# Mutating a helical minibinder against a DUF5655 domain-containing protein

The target, a DUF5655 domain-containing protein from Youngiibacter: MDMLSADSLHRFFRADEGRVSLFCCIREAIGAFGDSNEQMGKSQISFGTRRKFAWVWMPVHTGKGRPEGCLVLTLSLRRKADSLRIAEAVEPYPGRWTTHIIISDARDIDDEVRGLIEEAYLLSK

The starting binder, 63 residues long: DEEKEEIIREIMSMLKEIIYAADLSDEEDEDLINEIIIMLSQIFPPKIVRDIVKEIMEAIKSR

The site is a set of target strands presenting W55, W57, T74, V90 and T98, bordered by loops that carry P92, Y93 and the basic R50, R51, K52 and R96. Binder helix 2 lies across it, with I37 and I38 on the strands and E27, E30, D31 and E35 facing the basic rim. Helix 3 adds V53 and M57 around target P92.

All structures and binding changes here are computed predictions for each variant, not measurements. Each step mutates the baseline, the best binder so far.

## 1. E30R and D31Y

With E30R and D31Y, predicted affinity falls. Both original acids pair with target R51, and E30 also with R96. Now binder R30 sits near the like charge of target R96, while Y31 rests against target K52. Poorer charge matching is a likely cause, though neither mutation is isolated.

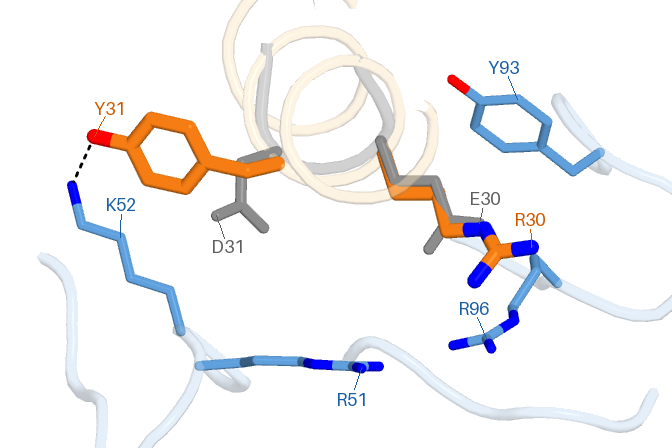
E30R and D31Y, with old side chains in gray, new ones in orange, and target R51, K52, Y93 and R96 in blue. The close-ups each come from a single predicted structure, whose polar contacts are dashed; the text follows the consensus of the predictions, so the two can differ.

## 2. N34T and R50L

Combining N34T and R50L leaves predicted affinity about level, and the baseline stands. T34 stays against target W55 but gives up the hydrogen bond to T98. On binder helix 3, L50 trades a salt bridge with target E88 for contact with V90. The mutations could each be neutral, or could cancel.

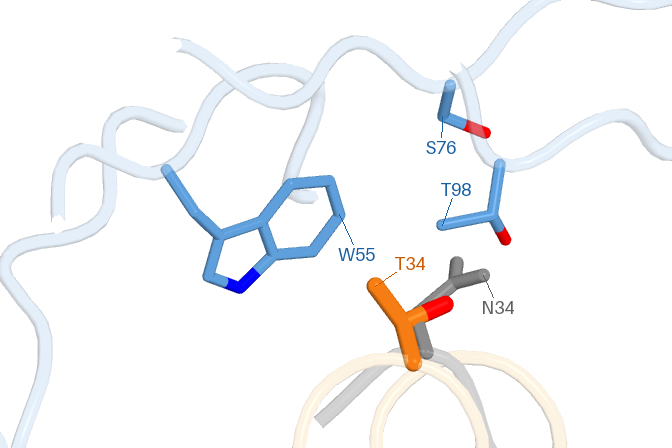
N34T beside target W55, S76 and T98.

## 3. I38L

Predicted affinity falls sharply with I38L. The isoleucine nestles among target Q44, W55, W57 and T74, whereas the leucine variant cannot be placed reliably. Since the side chains are isomers, this patch probably selects for shape as well as hydrophobicity.

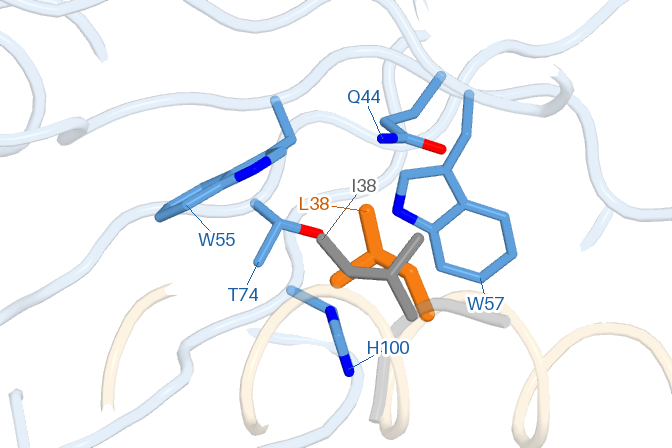
I38L among target Q44, W55, W57, T74 and H100.

## 4. E35D and Q42L

E35D with Q42L lowers predicted affinity. The shorter D35 still bonds to target K52 and W55 but no longer lies against the tryptophan. L42 touches target S43 and V60, without glutamine's hydrogen bonds to them or its contact with W57. Binder S41 also loses its backbone bond to target R66. Thinner coverage of the tryptophans may contribute.

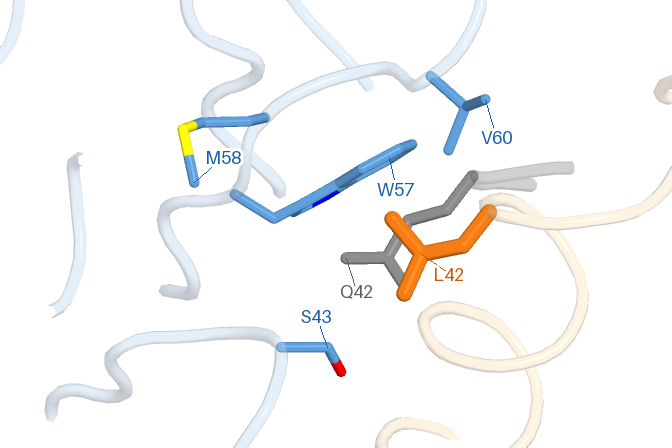
Q42L near target S43, W57, M58 and V60.

## 5. N34T

N34T alone raises predicted affinity and enters the baseline. Contact with target W55 persists and the hydrogen bond to T98 goes, so that bond appears dispensable. Threonine's methyl group may suit the aromatic surface better than an amide does. By inference, R50L offsets this gain in step 2.

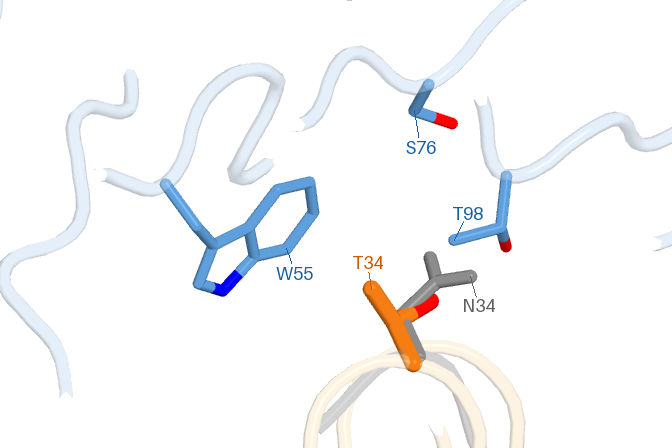
N34T with target W55, S76 and T98.

## 6. I11V

With I11V, in helix 1, predicted affinity rises, and the valine is kept. Neither side chain holds a contact with the target. Elsewhere, binder E10 and E27 gain salt bridges to target K42 and R51 respectively, and binder E35 meets target Q44. The smaller residue may let the helices settle differently.

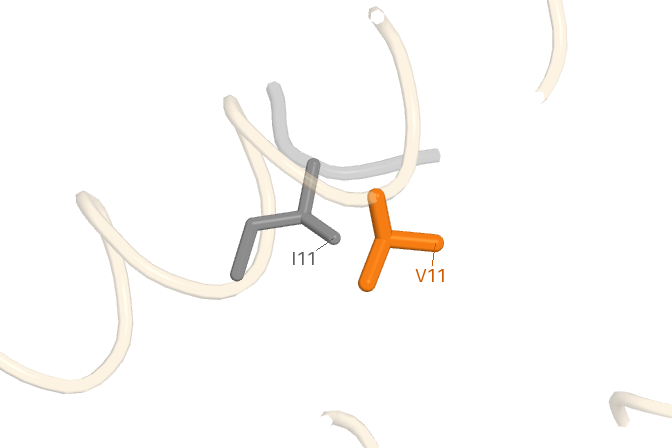
I11V, with the old binder overlaid on the new pose and no target residue near enough to draw.

## 7. E27D and Q42D

Together, E27D and Q42D bring a large fall in predicted affinity. D27 keeps its salt bridge to target R51 but loses the one to target R50. D42 leaves target S43, pairing instead with R66 and bonding to the backbone of V60 and H61. Burying a charge beside target W57 may cost more than these bonds repay, but the shortened acid at 27 could also be responsible.

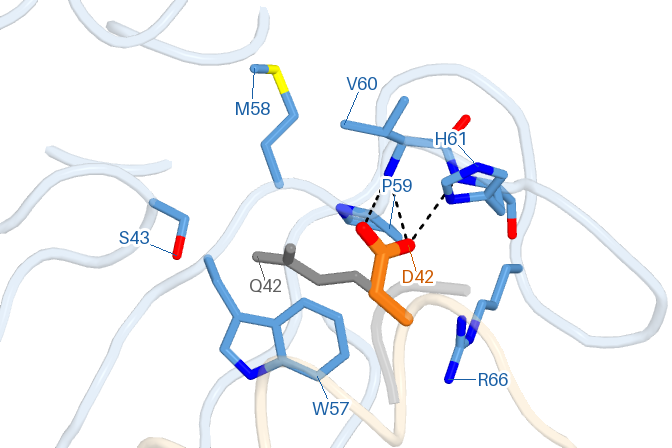
Q42D with target S43, W57, V60, H61 and R66.

## 8. E3K and I43V

Predicted affinity falls when E3K accompanies I43V. Both original residues touch target V60; V43 still does, but K3 has no lasting partner. The salt bridge from binder E10 to target K42 disappears too, suggesting a looser hold by helix 1.

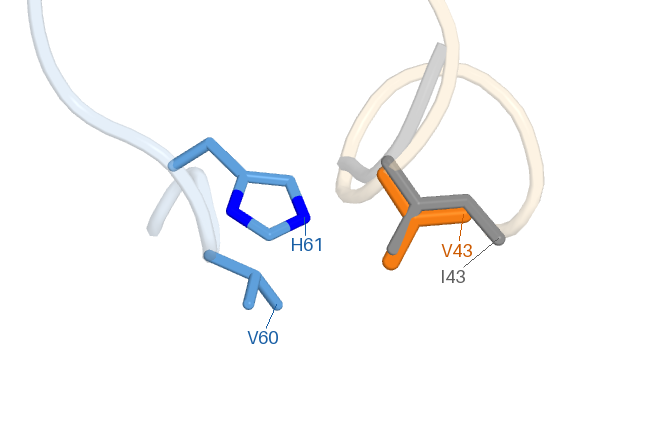
I43V beside target V60 and H61.

## 9. E30Y

E30Y lowers predicted affinity. The tyrosine hydrogen-bonds to target S76 and T98 and lies against P92, Y93 and R96, but it forfeits the glutamate's salt bridges to target R51 and R96. Negative charge seems to be worth more here than added contact.

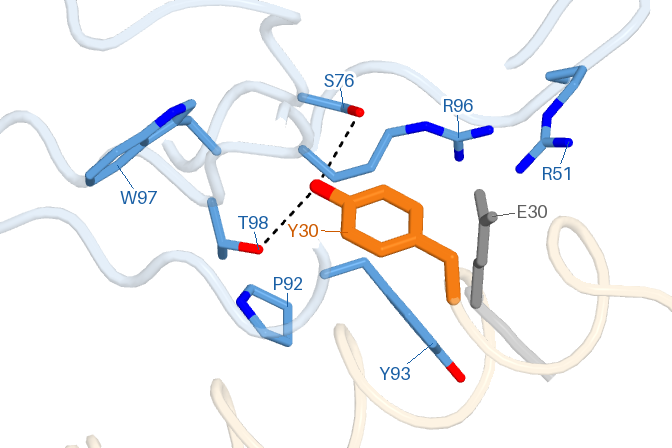
E30Y among target R51, S76, P92, Y93, R96 and T98.

## 10. E10Q

Predicted affinity is essentially unchanged by E10Q, so the baseline keeps E10. The glutamate pairs with target K42, which the neutral amide only grazes. That salt bridge apparently adds little by itself.

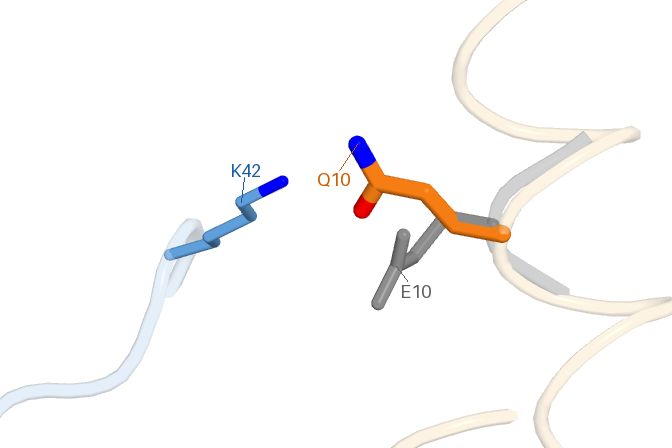
E10Q next to target K42.

## 11. E10I and D29N

With E10I and D29N, predicted affinity drops. I10 loses touch with target K42, while residue 29 only brushes target Y93 before and after. Given step 10, the missing salt bridge is an unlikely sole cause, and the contacts offer no clear alternative.

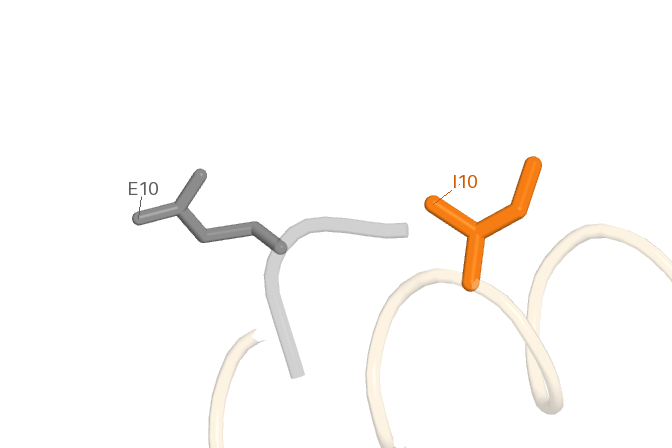
E10I, with the old binder superimposed on the new pose and no target residue in drawing range.

## 12. T34W and E35L

T34W plus E35L sends predicted affinity steeply down. In the baseline, T34 sits on target W55, and E35 engages target Q44, K52 and W55. The variant has no dependable pose, so crowding by the new tryptophan and loss of the acid's bonds both remain conjectures.

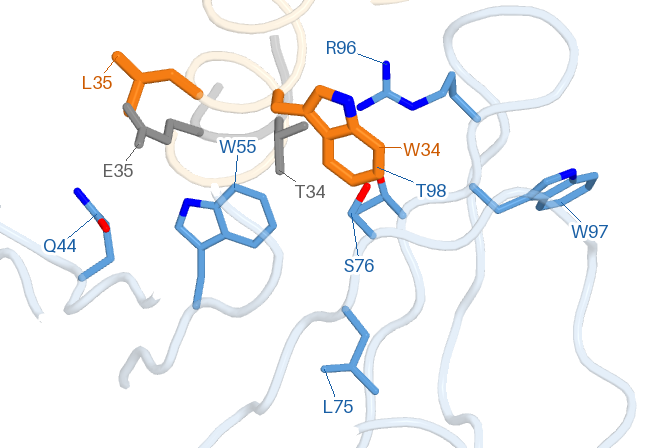
T34W and E35L near target Q44, W55, S76, R96 and T98.

## 13. P45G

Predicted affinity falls a long way with P45G. This residue, in the loop before helix 3, makes no stable target contact in either form, yet binder E10 and E27 lose salt bridges and I43 leaves target V60. Proline restricts the backbone and glycine frees it, so the loop may help hold the helices in register.

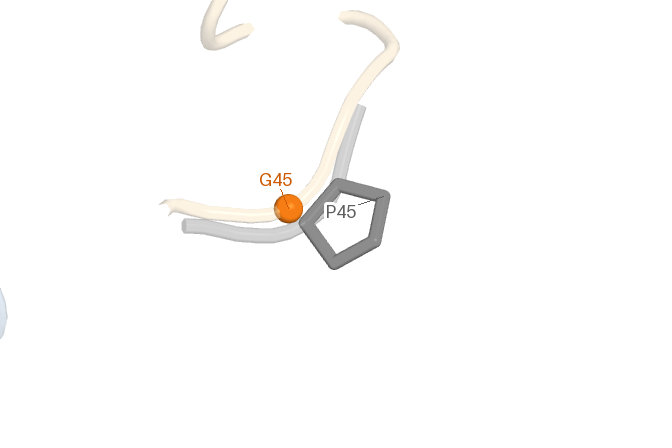
P45G, with no target residue close enough to show.

## 14. D1Y and E35Y

D1Y and E35Y together reduce predicted affinity greatly. The binder's first residue loses only a glancing contact with target H61. Y35 stays against target Q44 but loses the salt bridge to K52 and the hydrogen bond to W55, making it the likelier, though unproven, cause.

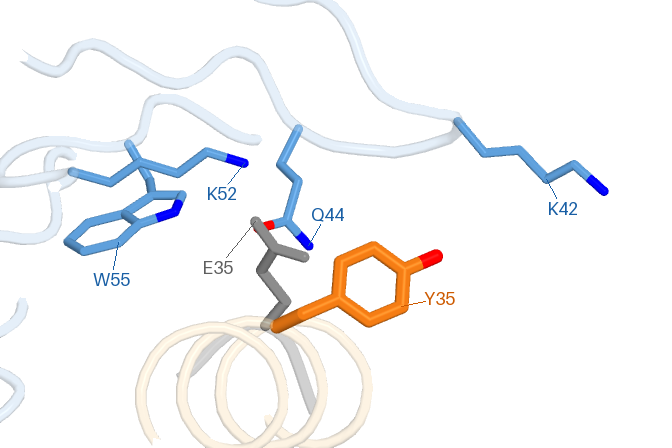
E35Y with target K42, Q44, K52 and W55.

## 15. E3K

On its own, E3K makes predicted affinity fall. Binder residues 3 and 43 both let go of target V60, and E10 loses its salt bridge to target K42. This mutation could therefore account for step 8, perhaps because added positive charge suits a basic site poorly.

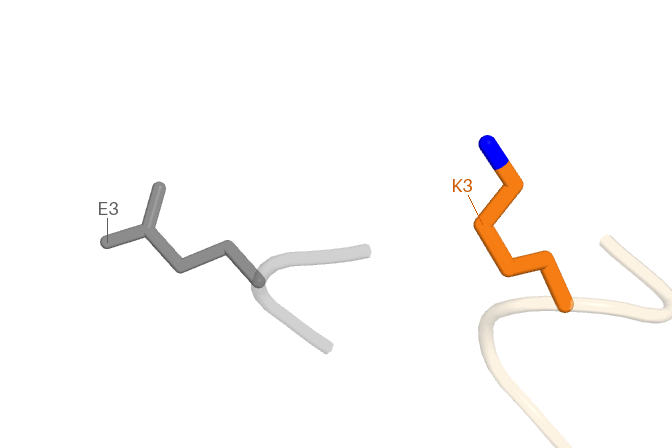
E3K, with the old binder laid over the new pose and no target residue near enough to show.

## 16. Q42M and P46V

Predicted affinity rises with Q42M and P46V, and both join the baseline. M42 lies against target S43 and W57 and preserves the backbone hydrogen bond to V60. V46 touches target E88, as the proline does, and binder S41 gains a hydrogen bond to target H100. Unbranched like glutamine, methionine may fit where leucine and aspartate fit less well, although none is tested alone.

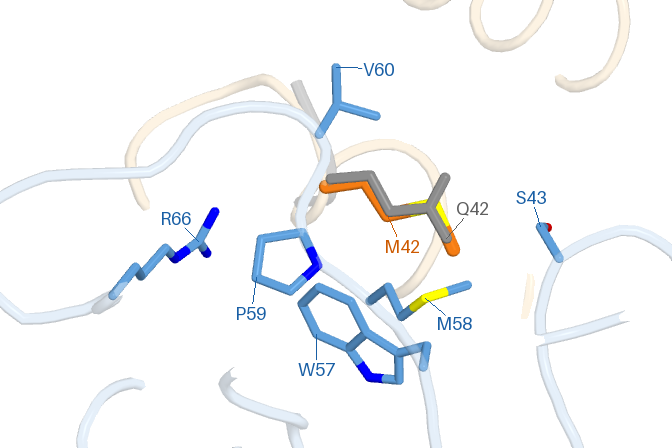
Q42M among target S43, W57, M58, P59, V60 and R66.

## 17. D31T and F44Y

D31T with F44Y lifts predicted affinity, and the pair is carried forward. T31 gives up the salt bridge to target R51 and only skims K52 and W55. Binder loop residue 44 stays at the fringe of target R66. These contacts do not explain the gain, but an acid at 31 is evidently not required.

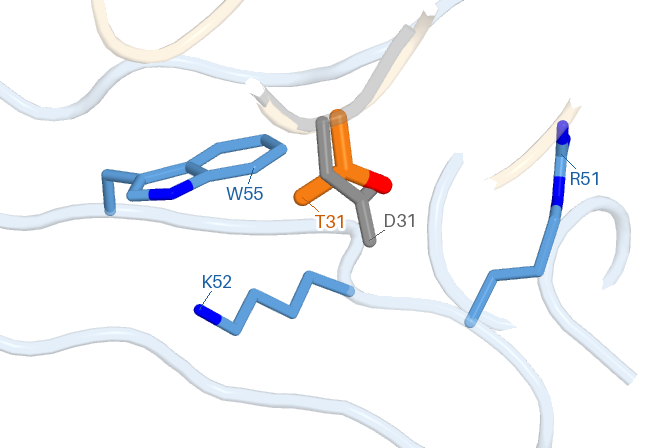
D31T beside target R51, K52 and W55.

## 18. E6K

E6K causes a steep fall in predicted affinity. Neither residue engages the target consistently, though binder E3 loses its contact with target V60. As at position 3, reversing a helix 1 charge may weaken longer-range attraction to the site.

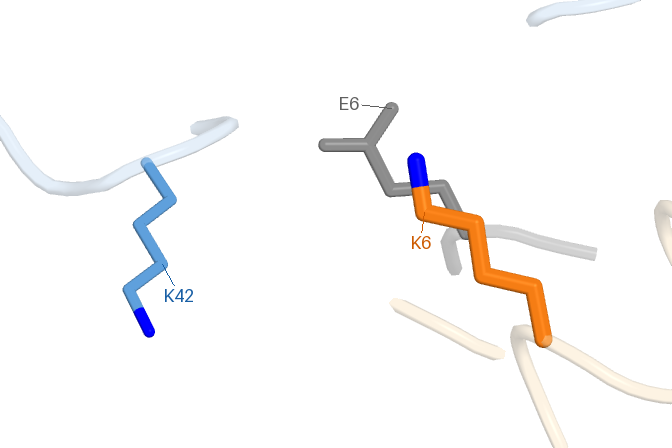
E6K near target K42.

## 19. E27D and E30G

With E27D and E30G, predicted affinity drops heavily. The original salt bridges to target R50, R51 and R96 give way to faint contacts with Y93 and R96. Lost charge pairing is the plausible reason, and glycine may also destabilize helix 2.

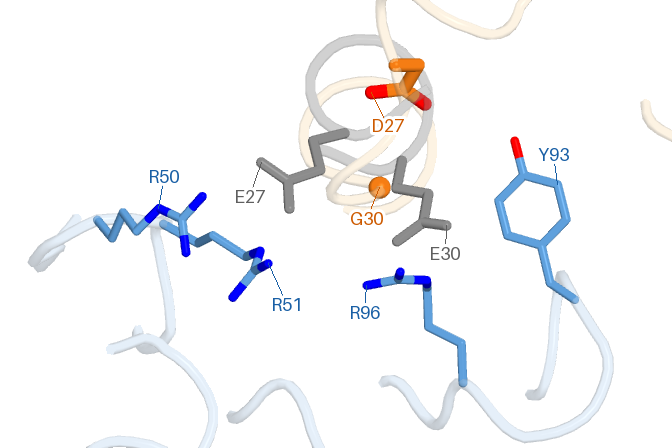
E30G and E27D with target R50, R51, Y93 and R96.

## What this target wants from a binder

The best design is the baseline from step 17. It carries I11V, D31T, N34T, Q42M, F44Y and P46V, and its predicted affinity is far above that of the start, with a confidently modelled interface.

Its sequence: DEEKEEIIREVMSMLKEIIYAADLSDEEDETLITEIIIMLSMIYPVKIVRDIVKEIMEAIKSR

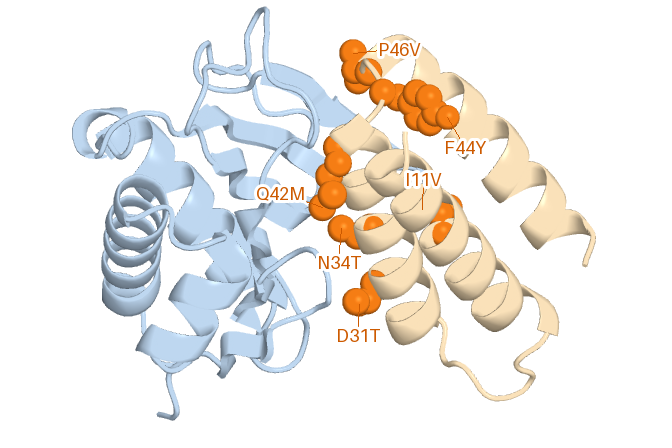
The final complex, with the target in pale blue, the binder in pale orange and the mutated side chains as orange spheres.

The predictions favor a closely fitted hydrophobic center on helix 2: I38 against target W55, W57 and T74, and I37 against target V90, P92 and T98. Around it they favor a small threonine at 34 and, at least alongside V46, a flexible methionine at 42. Binder S41, V53 and M57 extend the interface to target H100, P92 and Y93, but like I37 are never varied. Binder R50, which finishes against target A89 and V90, appears preferable to leucine.

At the rim, the predictions favor glutamates: E30 for target R51 and R96, E27 for target R50, and E35 for target K52 and W55. The evidence is cleanest for E30, since the other two change only in pairs. Away from the contacts, valine at 11 and proline at 45 are preferred.

The predictions disfavor leucine at 38, lysine at 3 or 6, glycine at 45, and trading the charge at 30 for aromatic bulk, even when that adds contacts.